# Side-chain swaps in a minibinder for a Hymenobacter methyltransferase

The target is a class I SAM-dependent methyltransferase from Hymenobacter, or possibly one domain of it. The binding site spans helices, strands and loops, mixing nonpolar surfaces with charged side chains.

Target sequence: MSKQLRSGARPVFVDLGCGPLTAGLALADLHQEEFGSPLLTHYVGIDIAPAMLDKAREFSKSPVFAPESTFSFFTDWHHSLDLLSGDLVQLTNPVILSASYLFASNSLEVESLALFVAELQRRCPSAPIYFVFQNPNRDDRNVNYTNWKKLLSGIKLLERGATRVYYRTNPRSNWPPSSEEVYYELLTFQPSTFRS

Starting binder, 88 residues: MSRKSSSSRRLERFVKSVFLQFVQQLVDHFEEFKGILDDDTYRKLKKILDALETGDFSDLDDPDVDSPFDGPQRFQRILFDALDRRRR

Nothing here is measured: structures and binding effects alike are computed predictions. Each candidate makes swaps in the template, the best binder so far.

## Asparagine in place of Arg13

In the binder's first helix, Arg13 rests against target Leu30 and forms a salt bridge with Glu33. With asparagine, the prediction is no difference, and the template stays. Asn13 keeps only the Leu30 contact, so the bridge seems dispensable.

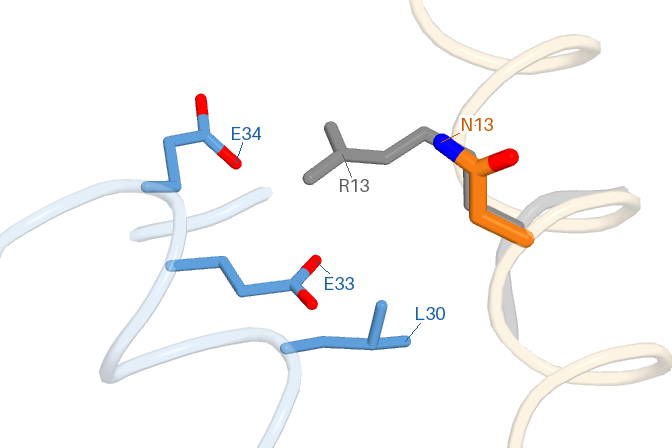
Asparagine (orange) in place of binder Arg13 (gray), with target Leu30, Glu33 and Glu34 (blue). Here and below, any dashes link polar atoms that lie close in one sampled model; the text counts only contacts that most of the models share.

## Serine in place of Thr41

Thr41, in the second helix, has no lasting target contact. The swap is predicted to be neutral and is not kept. Serine likewise stays clear of the target.

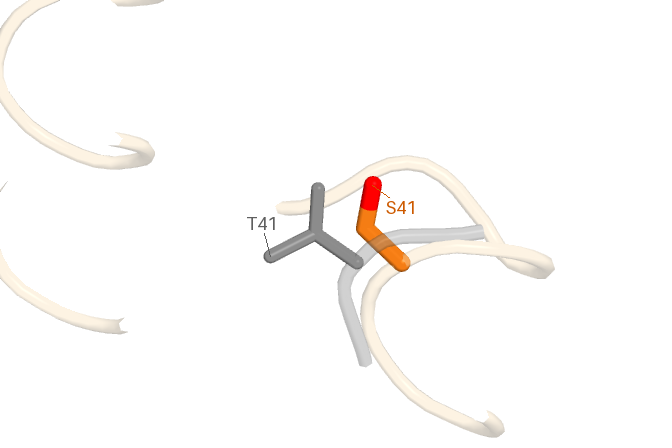
Serine in place of Thr41, the old binder overlaid on the new pose, with no target residue close enough to draw.

## Alanine in place of Val15, phenylalanine in place of His29

In the first helix, Val15 touches target Gln134, Val182 and Tyr184, while His29 touches Phe59. The binder with both swaps is predicted to outbind the template, and replaces it.

Ala15 loses target Val182 but gains a backbone hydrogen bond to Tyr101. Phe29 reaches target Pro20 and Lys55 as well as Phe59. Its larger, nonpolar ring may bury more surface, though neither swap is tested alone.

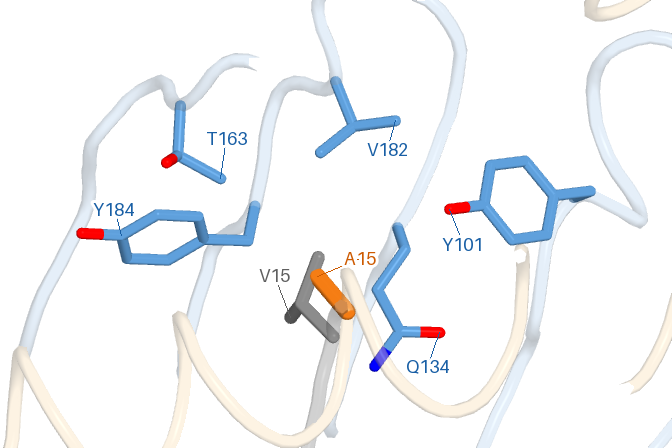
Alanine in place of Val15, with target Tyr101, Gln134, Val182 and Tyr184.

## Leucine in place of Lys16, histidine in place of Gln73

Lys16 lies against target Thr163 and Val165; Gln73, in the third helix, grazes the loop around target Tyr101. Predicted binding holds steady, and the template stays. Leu16 preserves both contacts, and His73 hydrogen-bonds to the Tyr101 backbone without evident benefit.

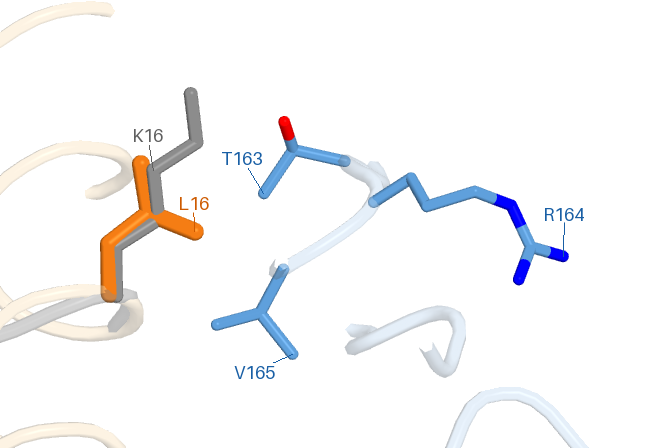
Leucine in place of Lys16, with target Thr163, Arg164 and Val165.

## Phenylalanine in place of Leu20, aspartate in place of Thr54

Leu20 sits against target Val165 and Tyr167, while Thr54 brushes Ser178. In the modelled complex, this candidate binds about as favorably as the template, which is retained. Neither new residue holds a target contact; gains near the binder's amino terminus may compensate.

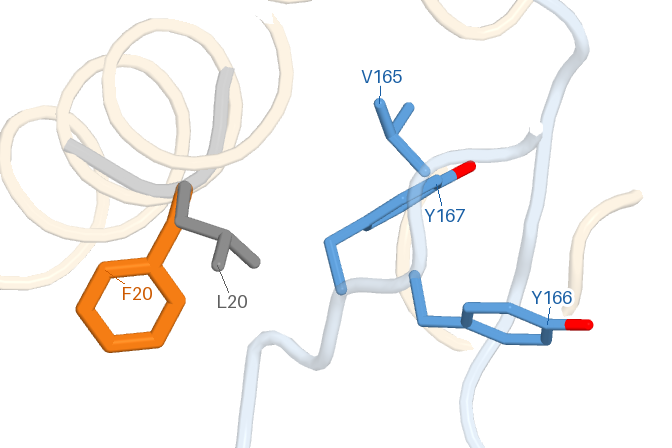
Phenylalanine in place of Leu20, with target Val165, Tyr166 and Tyr167.

## Arginine in place of Lys4, asparagine in place of Gln21, serine in place of Gly55

Gln21 contacts target Thr22 and Leu25; the binder's loop residues Lys4 and Gly55 skim Glu159 and Ser178, respectively. The computed call is no difference, so nothing carries forward. Asn21 hydrogen-bonds to target Asp29 and Ser55 to Ser178, perhaps merely replacing bonds to water.

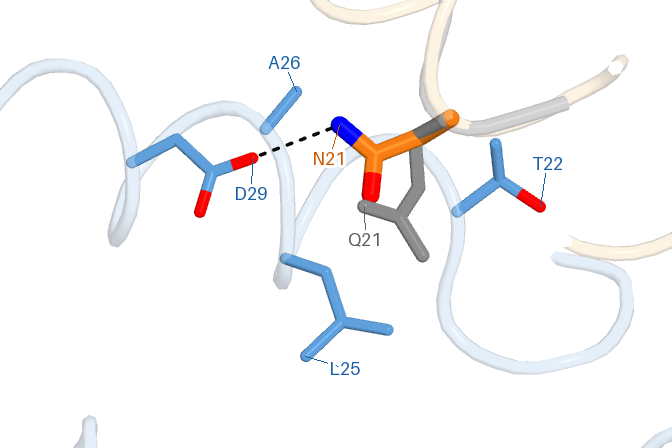
Asparagine in place of Gln21, with target Thr22, Leu25, Ala26 and Asp29.

## Glutamate in place of Lys16, leucine in place of Gln21, lysine in place of Phe22

Lys16 meets target Thr163 and Val165, Gln21 meets Thr22 and Leu25, and Phe22 meets Thr22. Together the swaps are predicted to stabilize binding, and this candidate becomes the template.

Glu16 adds a hydrogen bond to target Thr163, Leu21 extends to Ala26, and Lys22 reaches Tyr101. Leucine plausibly suits that largely nonpolar helical patch, but the credit cannot be divided.

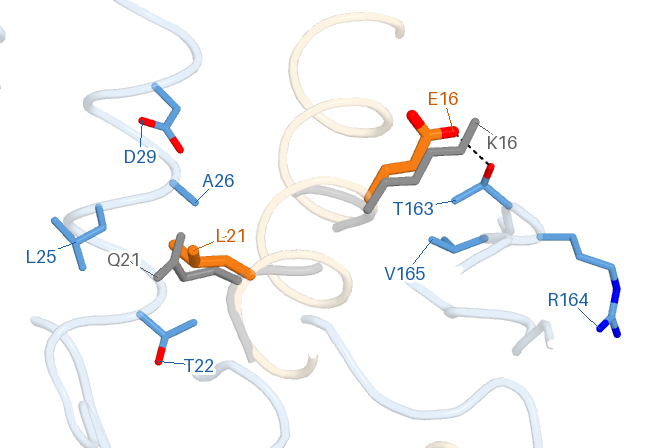
Leucine in place of Gln21 and glutamate in place of Lys16, with target Thr22, Leu25, Ala26, Thr163 and Val165.

## Tryptophan in place of Phe19, lysine in place of Leu52, histidine in place of Phe80

Phe19 nestles among target Tyr101, Val165, Tyr167, Glu180 and Val182. Leu52 engages target Tyr167 and Ser178, and Phe80 covers Ala51, Met52 and Lys55. This binder is predicted to underperform the template and is dropped.

Trp19 loses target Val182, Lys52 retains both partners, and His80 touches only Ala49. Other third-helix contacts with target Ala51 and Met52 also disappear. That patch may prefer a nonpolar ring, although any of the swaps could contribute.

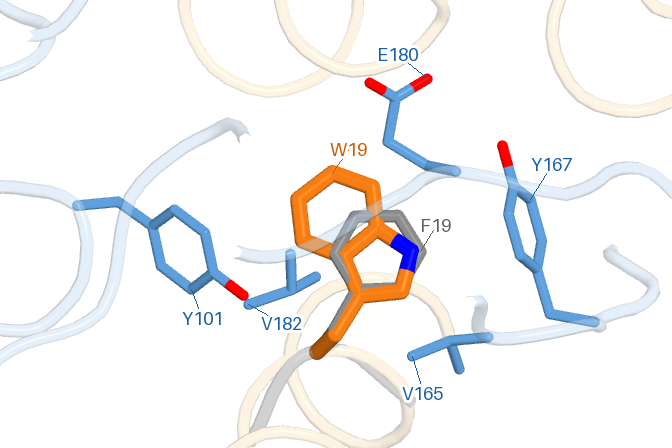
Tryptophan in place of Phe19, with target Tyr101, Val165, Tyr167, Glu180 and Val182.

## Leucine in place of Phe14

Phe14 sits among target Ala23, Ala26, Leu27, Leu30, Val132 and Gln134. With leucine, predicted binding is steady, and phenylalanine stays. Leu14 reaches only the target's Leu27 and Leu30, which may provide enough nonpolar contact.

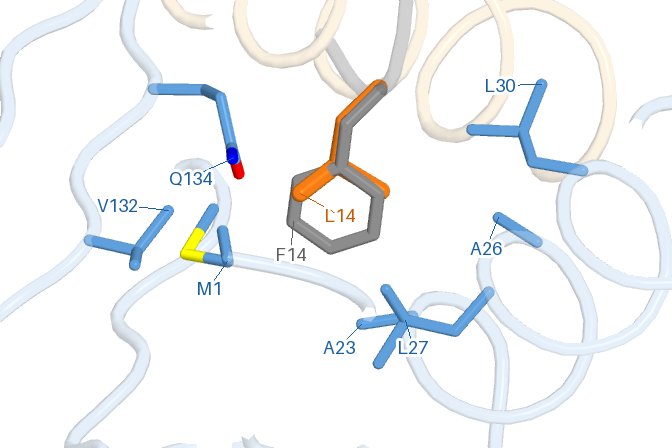
Leucine in place of Phe14, with target Ala23, Ala26, Leu27, Leu30, Val132 and Gln134.

## Threonine in place of Arg13, aspartate in place of Phe29, valine in place of Asp84

Arg13 contacts target Leu30 and Glu33; Phe29 contacts Pro20, Lys55 and Phe59; Asp84 contacts Ala51. The modelled candidate binds less favorably than the template and is discarded.

Thr13 keeps target Leu30, Asp29 only grazes Lys55, and Val84 disengages. Salt bridges from binder Glu32 and Arg87 also vanish. Putting a charge where a ring was packed is a plausible cause, though not an isolated one.

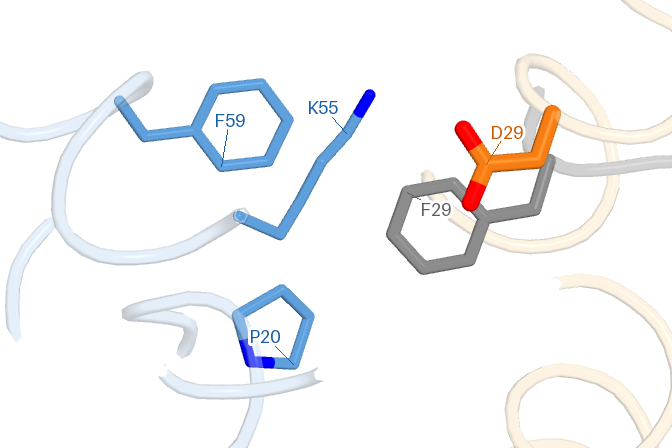
Aspartate in place of Phe29, with target Pro20, Lys55 and Phe59.

## Glycine in place of Phe69

Early in the third helix, Phe69 leans on target Tyr101, Pro136 and Glu180. With glycine, the prediction is better binding, giving a new template.

The Gly69 backbone hydrogen-bonds to target Glu180, while target Arg138 gains a hydrogen bond with binder Ser67 and a salt bridge with Asp70. Removing the ring probably lets this segment settle against its polar partners. A side chain can touch the target and still be in the way.

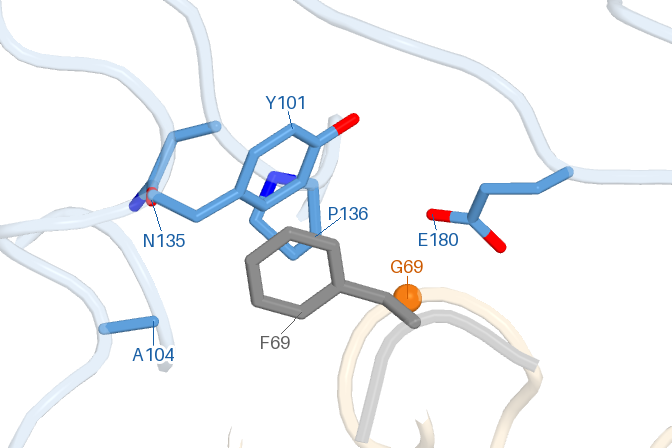
Glycine in place of Phe69, with target Tyr101, Pro136 and Glu180.

## Leucine in place of Phe14, alongside Gly69

Phe14 still occupies the same largely nonpolar pocket. The swap is predicted to be neutral here too and is not adopted. Leu14 touches target Ala26, Leu27 and Leu30, again suggesting that the ring is optional.

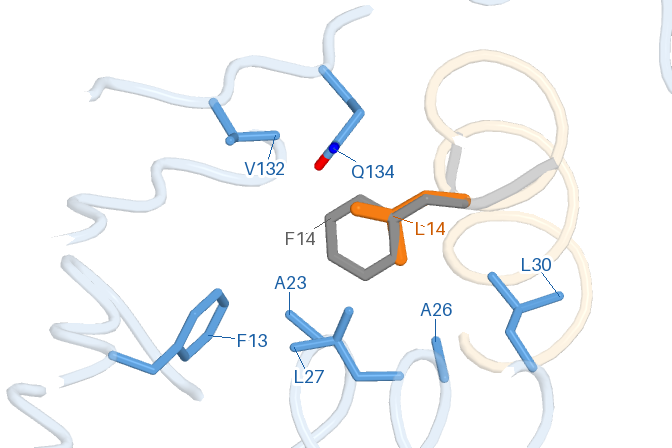
Leucine in place of Phe14, with target Phe13, Ala26, Leu27, Leu30 and Val132.

## Arginine in place of Lys4

In this template, Lys4 has no persistent target contact. The arginine candidate is predicted to match the template, which stays. Arg4 merely brushes target Tyr184, probably too lightly to matter.

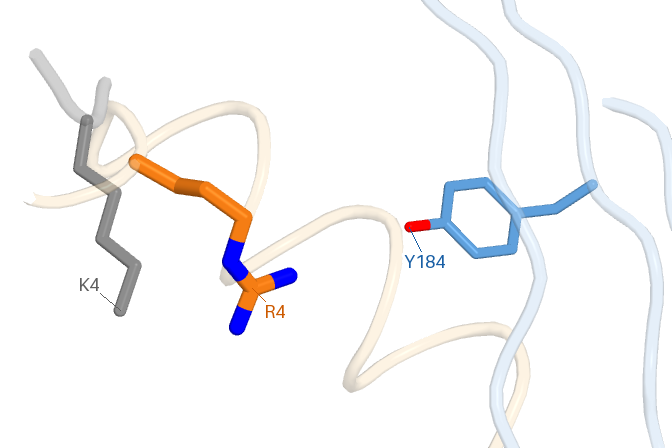
Arginine in place of Lys4, with target Tyr184.

## Glutamine in place of Ser8

Ser8, in the first helix, just reaches target Glu159. Computed binding is steady with glutamine, so serine remains. Gln8 lies against target Glu159 and hydrogen-bonds to Tyr184 and the Arg160 backbone. These added contacts leave the lack of gain unexplained.

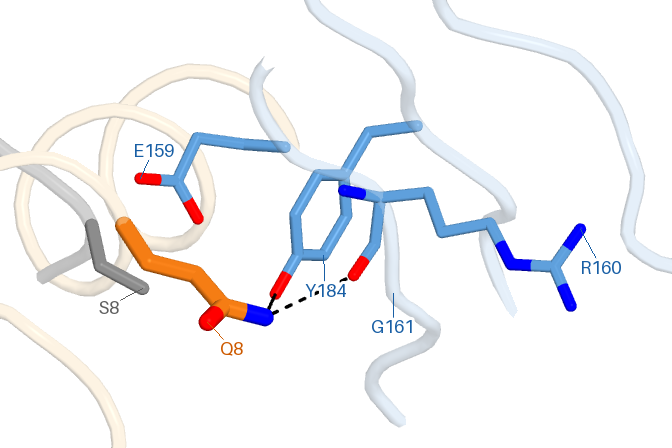
Glutamine in place of Ser8, with target Glu159, Arg160 and Tyr184.

## Alanine in place of Val23, aspartate in place of Leu49

Val23 rests on target Tyr167, and Leu49 skims Thr169. The modelled candidate binds about as favorably as the template and is not kept. Both new residues make only glancing contact; gains between binder Glu53 and target Asn170 and Ser173 may offset the lost packing.

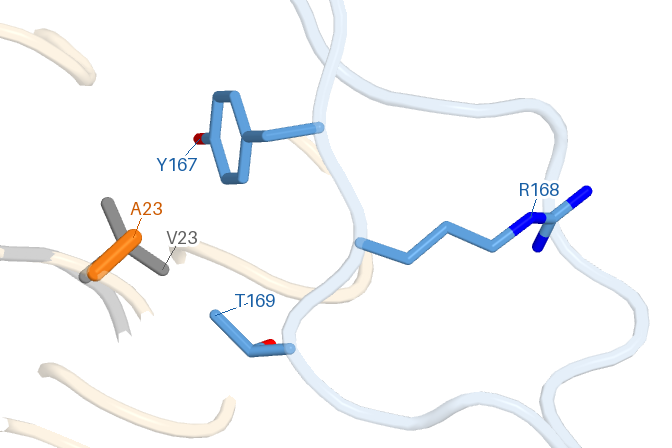
Alanine in place of Val23, with target Tyr167, Arg168 and Thr169.

## The binder with Ala15, Glu16, Leu21, Lys22, Phe29 and Gly69

The best design carries these six swaps and is predicted to bind far better than the starting binder.

Final sequence: MSRKSSSSRRLERFAESVFLLKVQQLVDFFEEFKGILDDDTYRKLKKILDALETGDFSDLDDPDVDSPGDGPQRFQRILFDALDRRRR

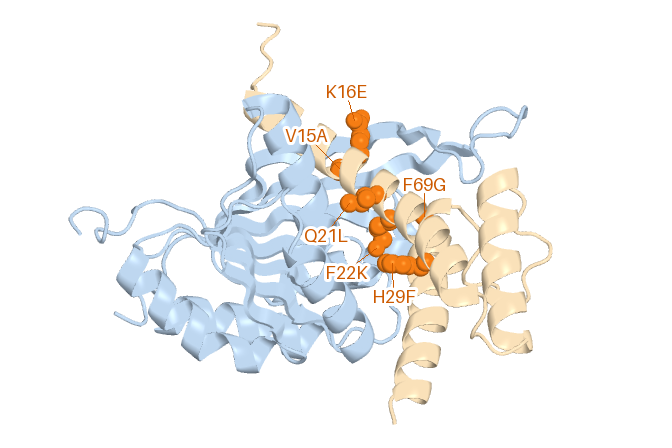
The final complex, with the target pale blue, the binder pale orange and the changed side chains as orange spheres.

The predictions favor a first helix with a largely nonpolar face. Binder Phe14 (or leucine) and Leu21 meet the target helix around Ala26, while Leu11, a small Ala15 and Phe19 meet the strands. Binder Phe29 and, in the third helix, Phe80 set nonpolar rings beside target Lys55.

Around this packing, the favored design pairs binder Glu16 with target Thr163, Lys22 with Tyr101, and the acidic Asp66 and Asp70 with Arg138 and Arg141. Glycine at binder position 69 is the only predicted gain traced to a single swap.

The predictions argue against a bulky ring at 69 and, less certainly because the swaps came in groups, against aspartate at 29, histidine at 80 and tryptophan at 19. Extra hydrogen bonds at binder positions 8, 55 and 73 bring no evident predicted gain.